Substitutions in a minibinder against an Actinomycetes cupin

The target was a cupin from Actinomycetes, or possibly one domain of it: MPSDVVRAGAPSTGIRALGAFAGVELGIWEMTEGAAVDTEADEVFMVLAGSARIDFIEPPLPSVELRAGSVVRLSEGMQTLWTVHETLRKVYVA

The starting design was a 70-residue minibinder: MSEEEREEREEIVEEIKDRMAELFSRALGGKDVKSLFGEEVLEELLERKPENYEKTKENLDEFEEELENQ

The two are predicted to dock like this:
């Protein structure tokens, strides 16, 4: 993970692509404990394990607390801060 | 785990997988992503603790309501 997006700790990320169809990818994403900013794409995900918080910087929206079973939709261009408390694993389509 | 218990667990997880596939398709503007939700997703869901299945179903129901209210 590039150091210029890291805001706390030394988080790392990983992706395992499971398939793609019609320009959409299904995969598994993980992020270890720490905090990092990101620019989002259109995406829907469900958390499989771990815990984290998403803070929405732009547009400003209420923060979301994530835990196993959380389902979230993200929109293209959202600026976010992910703060991971316990290694987060999610299944996504984007 | 008995074979009966494993089969029941797989049926529940298969239902969750099918619900995710439908709801994620709807959330992405109707792009049909159901064909992507195969055995690898099922395996990931089976690694979850069985006691979390009910909460997961509740979260998916809430997500569906959000989609319907748009």
């Amino acid at each position: 993970m590039p150091s210029d997006v890291v805001r706390a700790g030394a988080p790392s990320t990983g992706i395992r692509a499971l398939g793609a169809f019609a320009g959409v990818e299904l995969g598994i994403w993980e992020m270890t404990e720490g905090a990092a900013v990101d620019t989002e794409a259109d995406e829907v995900f469900m958390v499989l394990a771990g815990s984290a918080r998403i803070d929405f910087i732009e547009p400003p929206l209420p923060s979301v607390e994530l835990r196993a079973g959380s389902v979230v939709r993200l929109s293209e261009g959202m600026q976010t801060l992910w703060t991971v408390h316990e290694t987060l694993r999610k299944v996504y389509v984007a | 785990m008995s074979e009966e218990e494993r089969e029941e667990r797989e049926e529940i997880v298969e239902e969750i997988k099918d619900r995710m596939a439908e709801l994620f398709s709807r959330a992405l503007g109707g792009k049909d992503v159901k064909s992507l939700f195969g055995e690898e997703v099922l395996e990931e869901l089976l690694e979850r603790k069985p006691e979390n299945y009910e909460k997961t179903k509740e979260n998916l129901d809430e997500f569906e309501e959000e989609l319907e209210n748009q």

Every structure and outcome here was predicted by computer, and none was measured.

Swapped into the starting design, the first parent sequence, Phe37→Asn severely impaired predicted binding. From the loop after the binder's first helix, Phe37 had rested on the target's Leu26 and Val93. The mutant could not be docked reliably, perhaps because a small polar amide covers these nonpolar strand residues poorly.

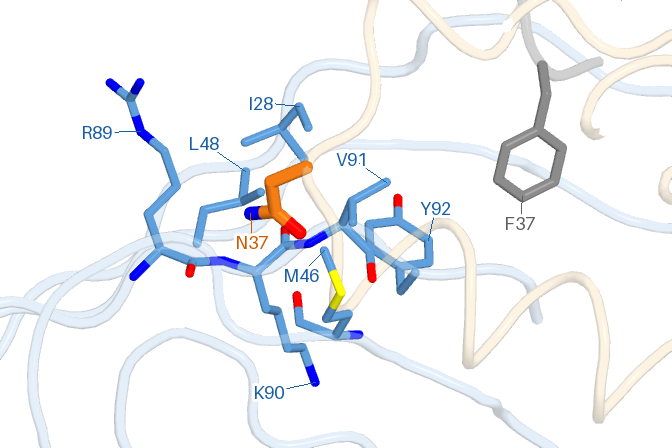
Phe37→Asn laid onto the parent's pose, with the old side chain gray, the new one orange, and target residues including Ile28, Met46 and Val91 blue. Dashes in these pictures mark polar contacts in a single prediction; only those that persist from model to model count as bonds in the text.

The binder bearing Val41→Thr, in the second helix, was predicted to stick far worse than the parent sequence. Val41 had touched the target's Leu26, and the mutant had no dependable placement. Threonine is shaped like valine but trades a methyl for a hydroxyl, which is probably costly beside a leucine.

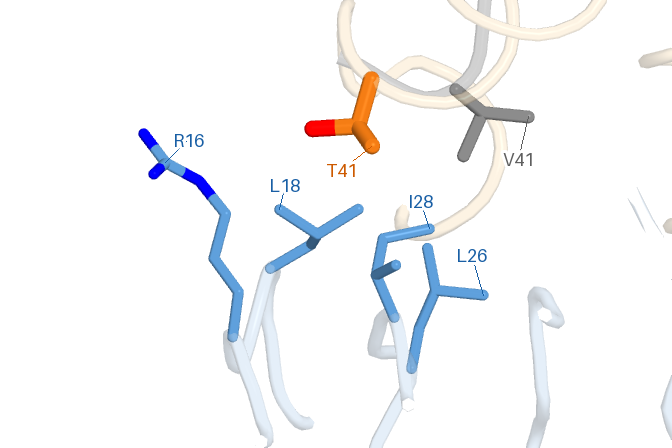
Val41→Thr laid onto the parent's pose, with the target's Arg16, Leu18, Leu26 and Ile28.

With Met20→Phe, in the first helix, predicted engagement with the target faded. Met20 had lain against the target's Met46 and Val91. The mutant's pose was uncertain, but a rigid ring may not fit where a flexible chain did.

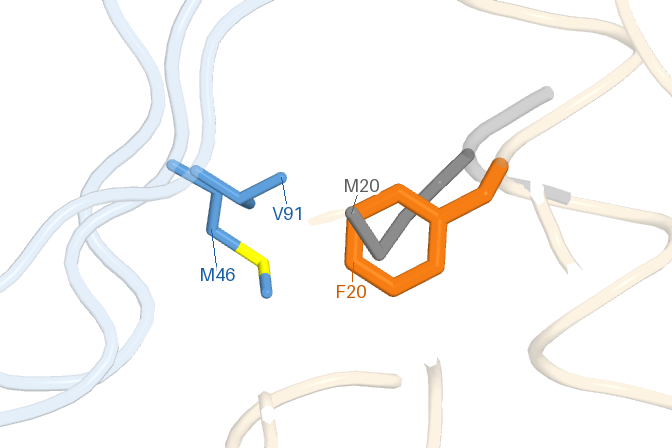
Met20→Phe with the target's Met46 and Val91.

The Met20→Leu mutant was computed to bind more weakly than the parent sequence. Its pose was also unreliable. Leucine is nonpolar and close to methionine in size, so those properties alone seemed insufficient beside the target's Met46 and Val91.

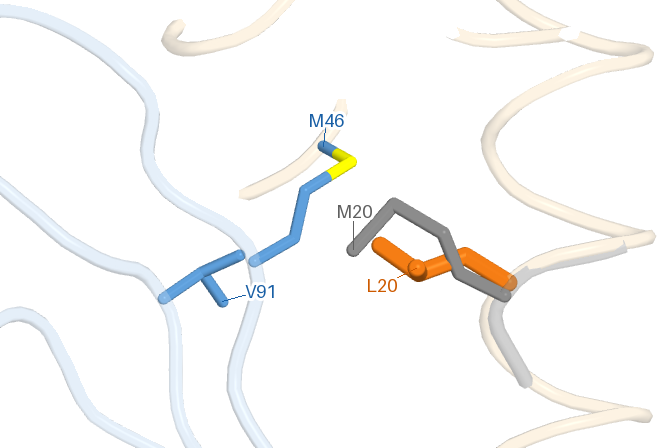
Met20→Leu with the target's Met46 and Val91.

For Met20→Ile, predicted affinity was sharply down, again without a trustworthy pose. Isoleucine branches right beside the backbone and suits a helix less well. Together, the substitutions at this position suggested a need for methionine's slender, unbranched reach.

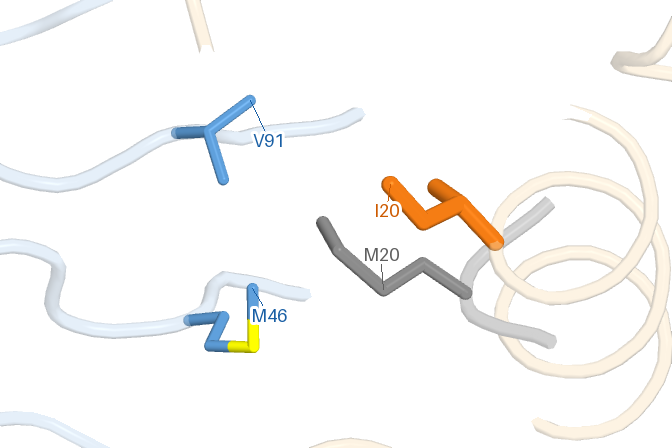
Met20→Ile with the target's Met46 and Val91.

With Arg48→Phe, predicted affinity rose greatly, and this mutant became the parent sequence. In the loop after the second helix, the binder's Arg48 had touched the target's Leu48 and hydrogen-bonded to its backbone. Phenylalanine gave up that bond but spread across the target's Met46, Leu48 and Gly69, while the binder's Leu60 reached the target's Val71. Covering this nonpolar patch was apparently worth more than a hydrogen bond from a charged side chain.

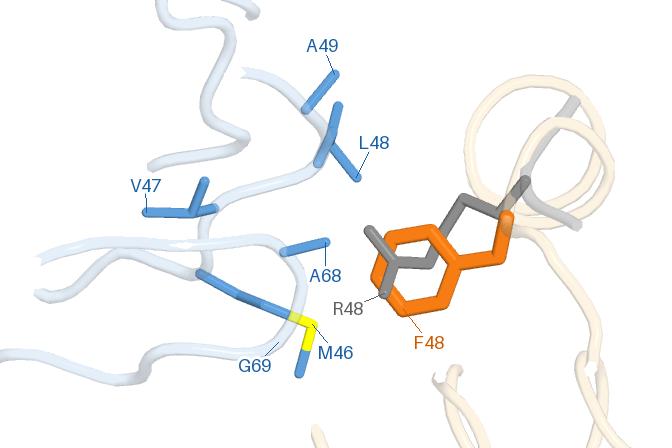
Arg48→Phe with the target's Met46, Leu48, Ala68 and Gly69.

Introduced alongside Phe48, Thr56→Val boosted predicted binding and was carried forward into a new parent sequence. In the third helix, Thr56 had touched the target's Met46 and Gly69, whereas valine met only Met46. The binder's Phe24 gained the target's Val71 as its Leu60 lost it, and its Phe48 extended to the target's Ala68. Replacing a hydroxyl with a methyl probably suited the nonpolar methionine.

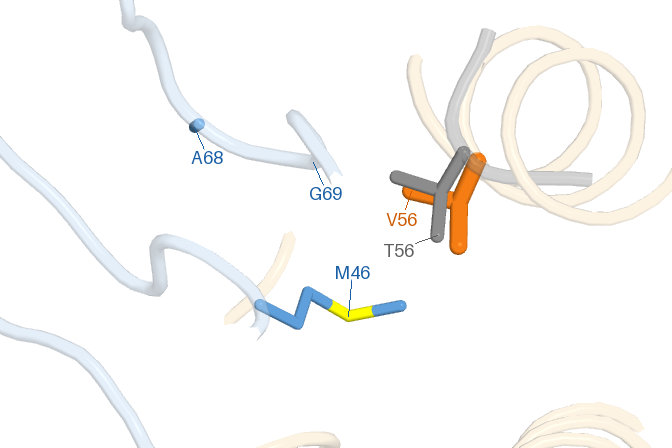
Thr56→Val with the target's Met46, Ala68 and Gly69.

The binder bearing Phe48→Leu was expected to stick about as well as the parent sequence, and Phe48 was retained. Leucine kept the target's Leu48 but not Met46, Ala68 or Gly69. The binder's Phe24, Glu44 and Leu60 also lost contacts, while its Glu47 formed a salt bridge with the target's Arg89. That bridge may have compensated, or the earlier gain may have come mostly from exchanging arginine for something nonpolar. Either way, a ring did not appear essential.

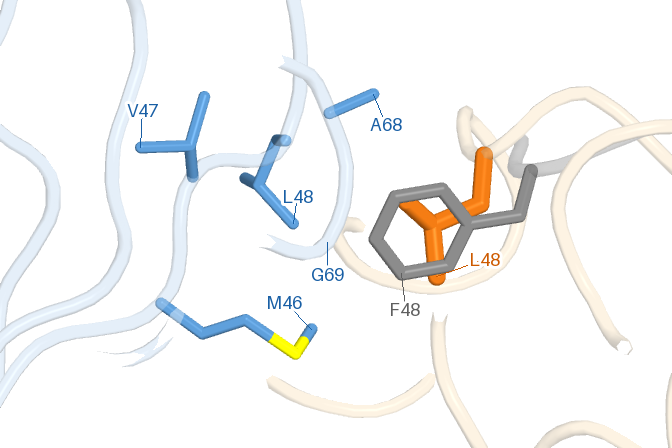
Phe48→Leu with the target's Met46, Leu48, Ala68 and Gly69.

The Phe37→Leu mutant's modelled engagement weakened, so the parent sequence stood. Leucine still met the target's Leu26 but fell short of Val93, and the binder's Val33 shifted from the target's Val24 to Val93. Taken with the asparagine result, this suggested that the loop position needs both nonpolar character and enough size to span the two target residues.

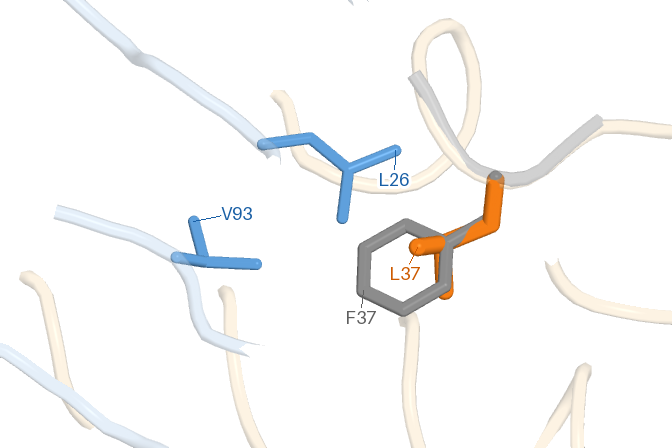
Phe37→Leu with the target's Leu26 and Val93.

The Lys31→Arg mutant was predicted to bind much like the parent sequence and was not kept. In the loop after the first helix, Lys31 had only grazed the target's Val24, and arginine leaned on it more fully. A little extra contact from a flexible chain of the same charge seemed to add little.

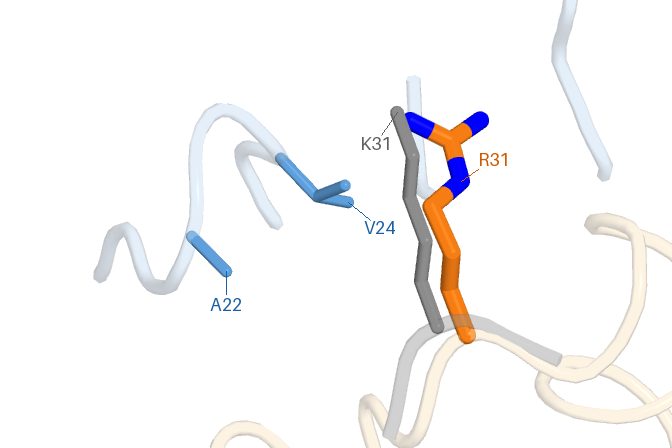
Lys31→Arg with the target's Ala22 and Val24.

For Phe63→Trp, computed affinity dropped steeply. Phe63, in the third helix, had sat against the target's Val44, Val71 and Arg73. No reliable complex emerged with tryptophan, whose larger double ring may have overfilled the space.

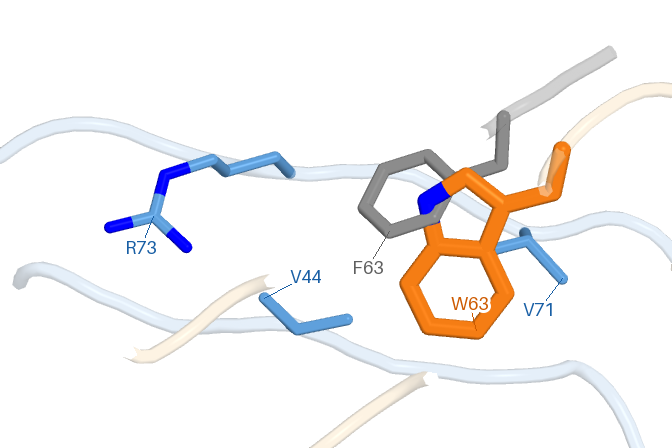
Phe63→Trp with the target's Val44, Val71 and Arg73.

With Ala27→Lys, predicted affinity fell far below that of the parent sequence. Ala27, in the first helix, had hydrogen-bonded through its backbone to the target's Arg73. The mutant's placement was doubtful, but a long side chain could crowd so close an approach, and lysine's positive charge could also repel the arginine.

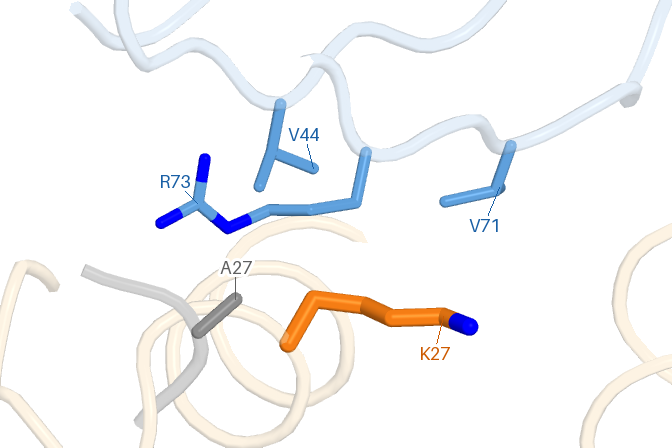
Ala27→Lys with the target's Val44, Val71 and Arg73.

Swapped into the parent sequence, Ala27→Gln greatly impaired predicted binding. Glutamine touched the target's Val44 and Arg73 and hydrogen-bonded to the latter, and the binder's Lys31 gained a hydrogen bond to the backbone of the target's Ala22. However, the binder's Leu28 lost the target's Val44. These changes do not readily explain so large a loss. Since glutamine is neutral, bulk is a likelier common cause than charge at position 27.

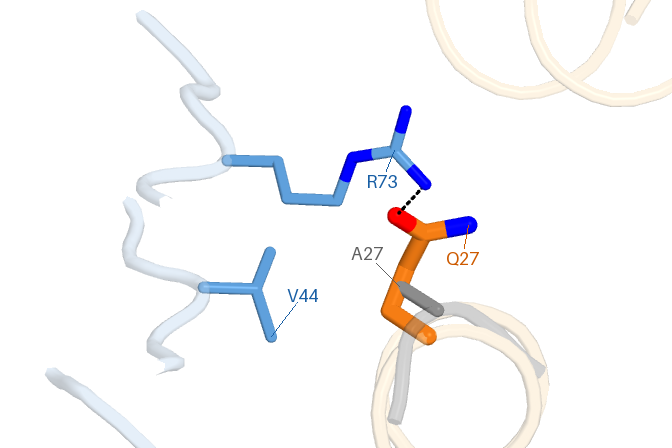
Ala27→Gln with the target's Val44 and Arg73.

The binder bearing Phe63→Met was predicted to stick worse than the parent sequence. Methionine kept the target's Val44 and Val71 but not Arg73. The binder's Asn59 gained the target's Val71, while its Phe24 lost that residue and its Phe48 lost the target's Gly69. With tryptophan also disfavored, the site seemed to suit a flat ring of phenylalanine's size, which can lie against an arginine.

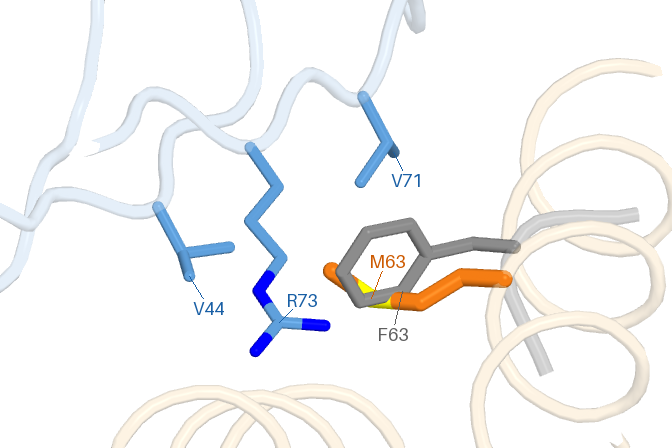
Phe63→Met with the target's Val44, Val71 and Arg73.

When Val41→Thr was repeated in the parent sequence carrying Phe48 and Val56, predicted engagement faded. The loss was plain, though milder than before, and this time there was a pose to inspect. Threonine only brushed the target's Leu18 and Leu26, whereas valine had sat firmly against Leu26, consistent with a hydroxyl being unwelcome among leucines.

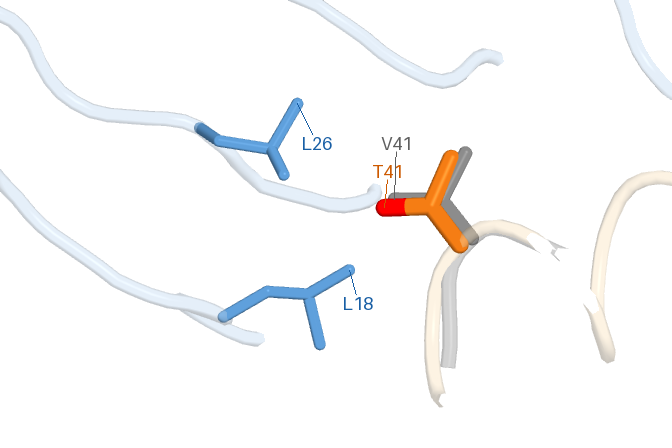
Val41→Thr with the target's Leu18 and Leu26.

The Glu40→Phe mutant was computed to bind far more weakly than the parent sequence. At this second-helix position, both side chains touched the target's Leu18, and the binder's Phe48 lost the target's Gly69. The contacts leave the size of the drop unexplained, though glutamate's charge may have complemented the target's nearby Arg16.

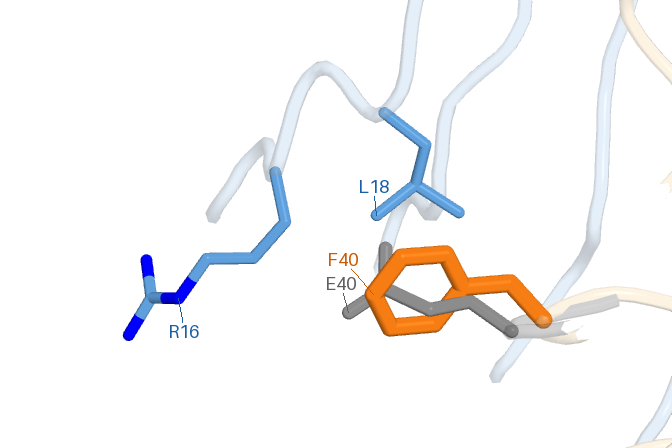
Glu40→Phe with the target's Arg16 and Leu18.

The best design overall carried Arg48→Phe and Thr56→Val. It had a confidently modelled interface and was predicted to bind far better than the starting design: MSEEEREEREEIVEEIKDRMAELFSRALGGKDVKSLFGEEVLEELLEFKPENYEKVKENLDEFEEELENQ

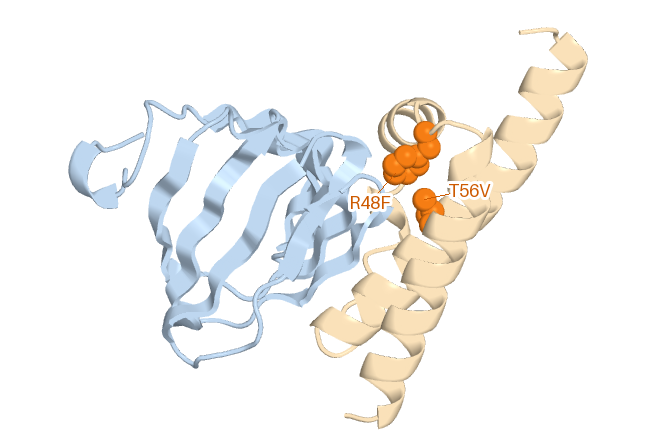
The final complex, with the target pale blue, the binder pale orange, and the side chains changed by Arg48→Phe and Thr56→Val as orange spheres.

For this target, the predictions favored covering its nonpolar strand residues with closely fitted nonpolar side chains. Around the target's Met46 and Leu48, that meant phenylalanine or leucine at binder position 48, valine at 56 and unbranched methionine at 20. The target's Leu26 and Val93 were best served by the binder's Phe37, with Val41 also against Leu26, and the target's Val44, Val71 and Arg73 by the binder's Phe63. The binder's Phe24, Leu28, Leu36 and Leu60 added nonpolar contacts, its Glu44 formed salt bridges with the target's Arg16 and Arg89, and its Asn59 bonded to the backbone of the target's Gly69, although none of these was varied.

The predictions disfavored polar side chains at binder positions 37 and 41, arginine at 48, threonine at 56, and long side chains in place of Ala27. Nonpolar character alone was not enough: branched or aromatic residues at 20, leucine at 37, tryptophan or methionine at 63, and phenylalanine in place of Glu40 all lowered predicted binding.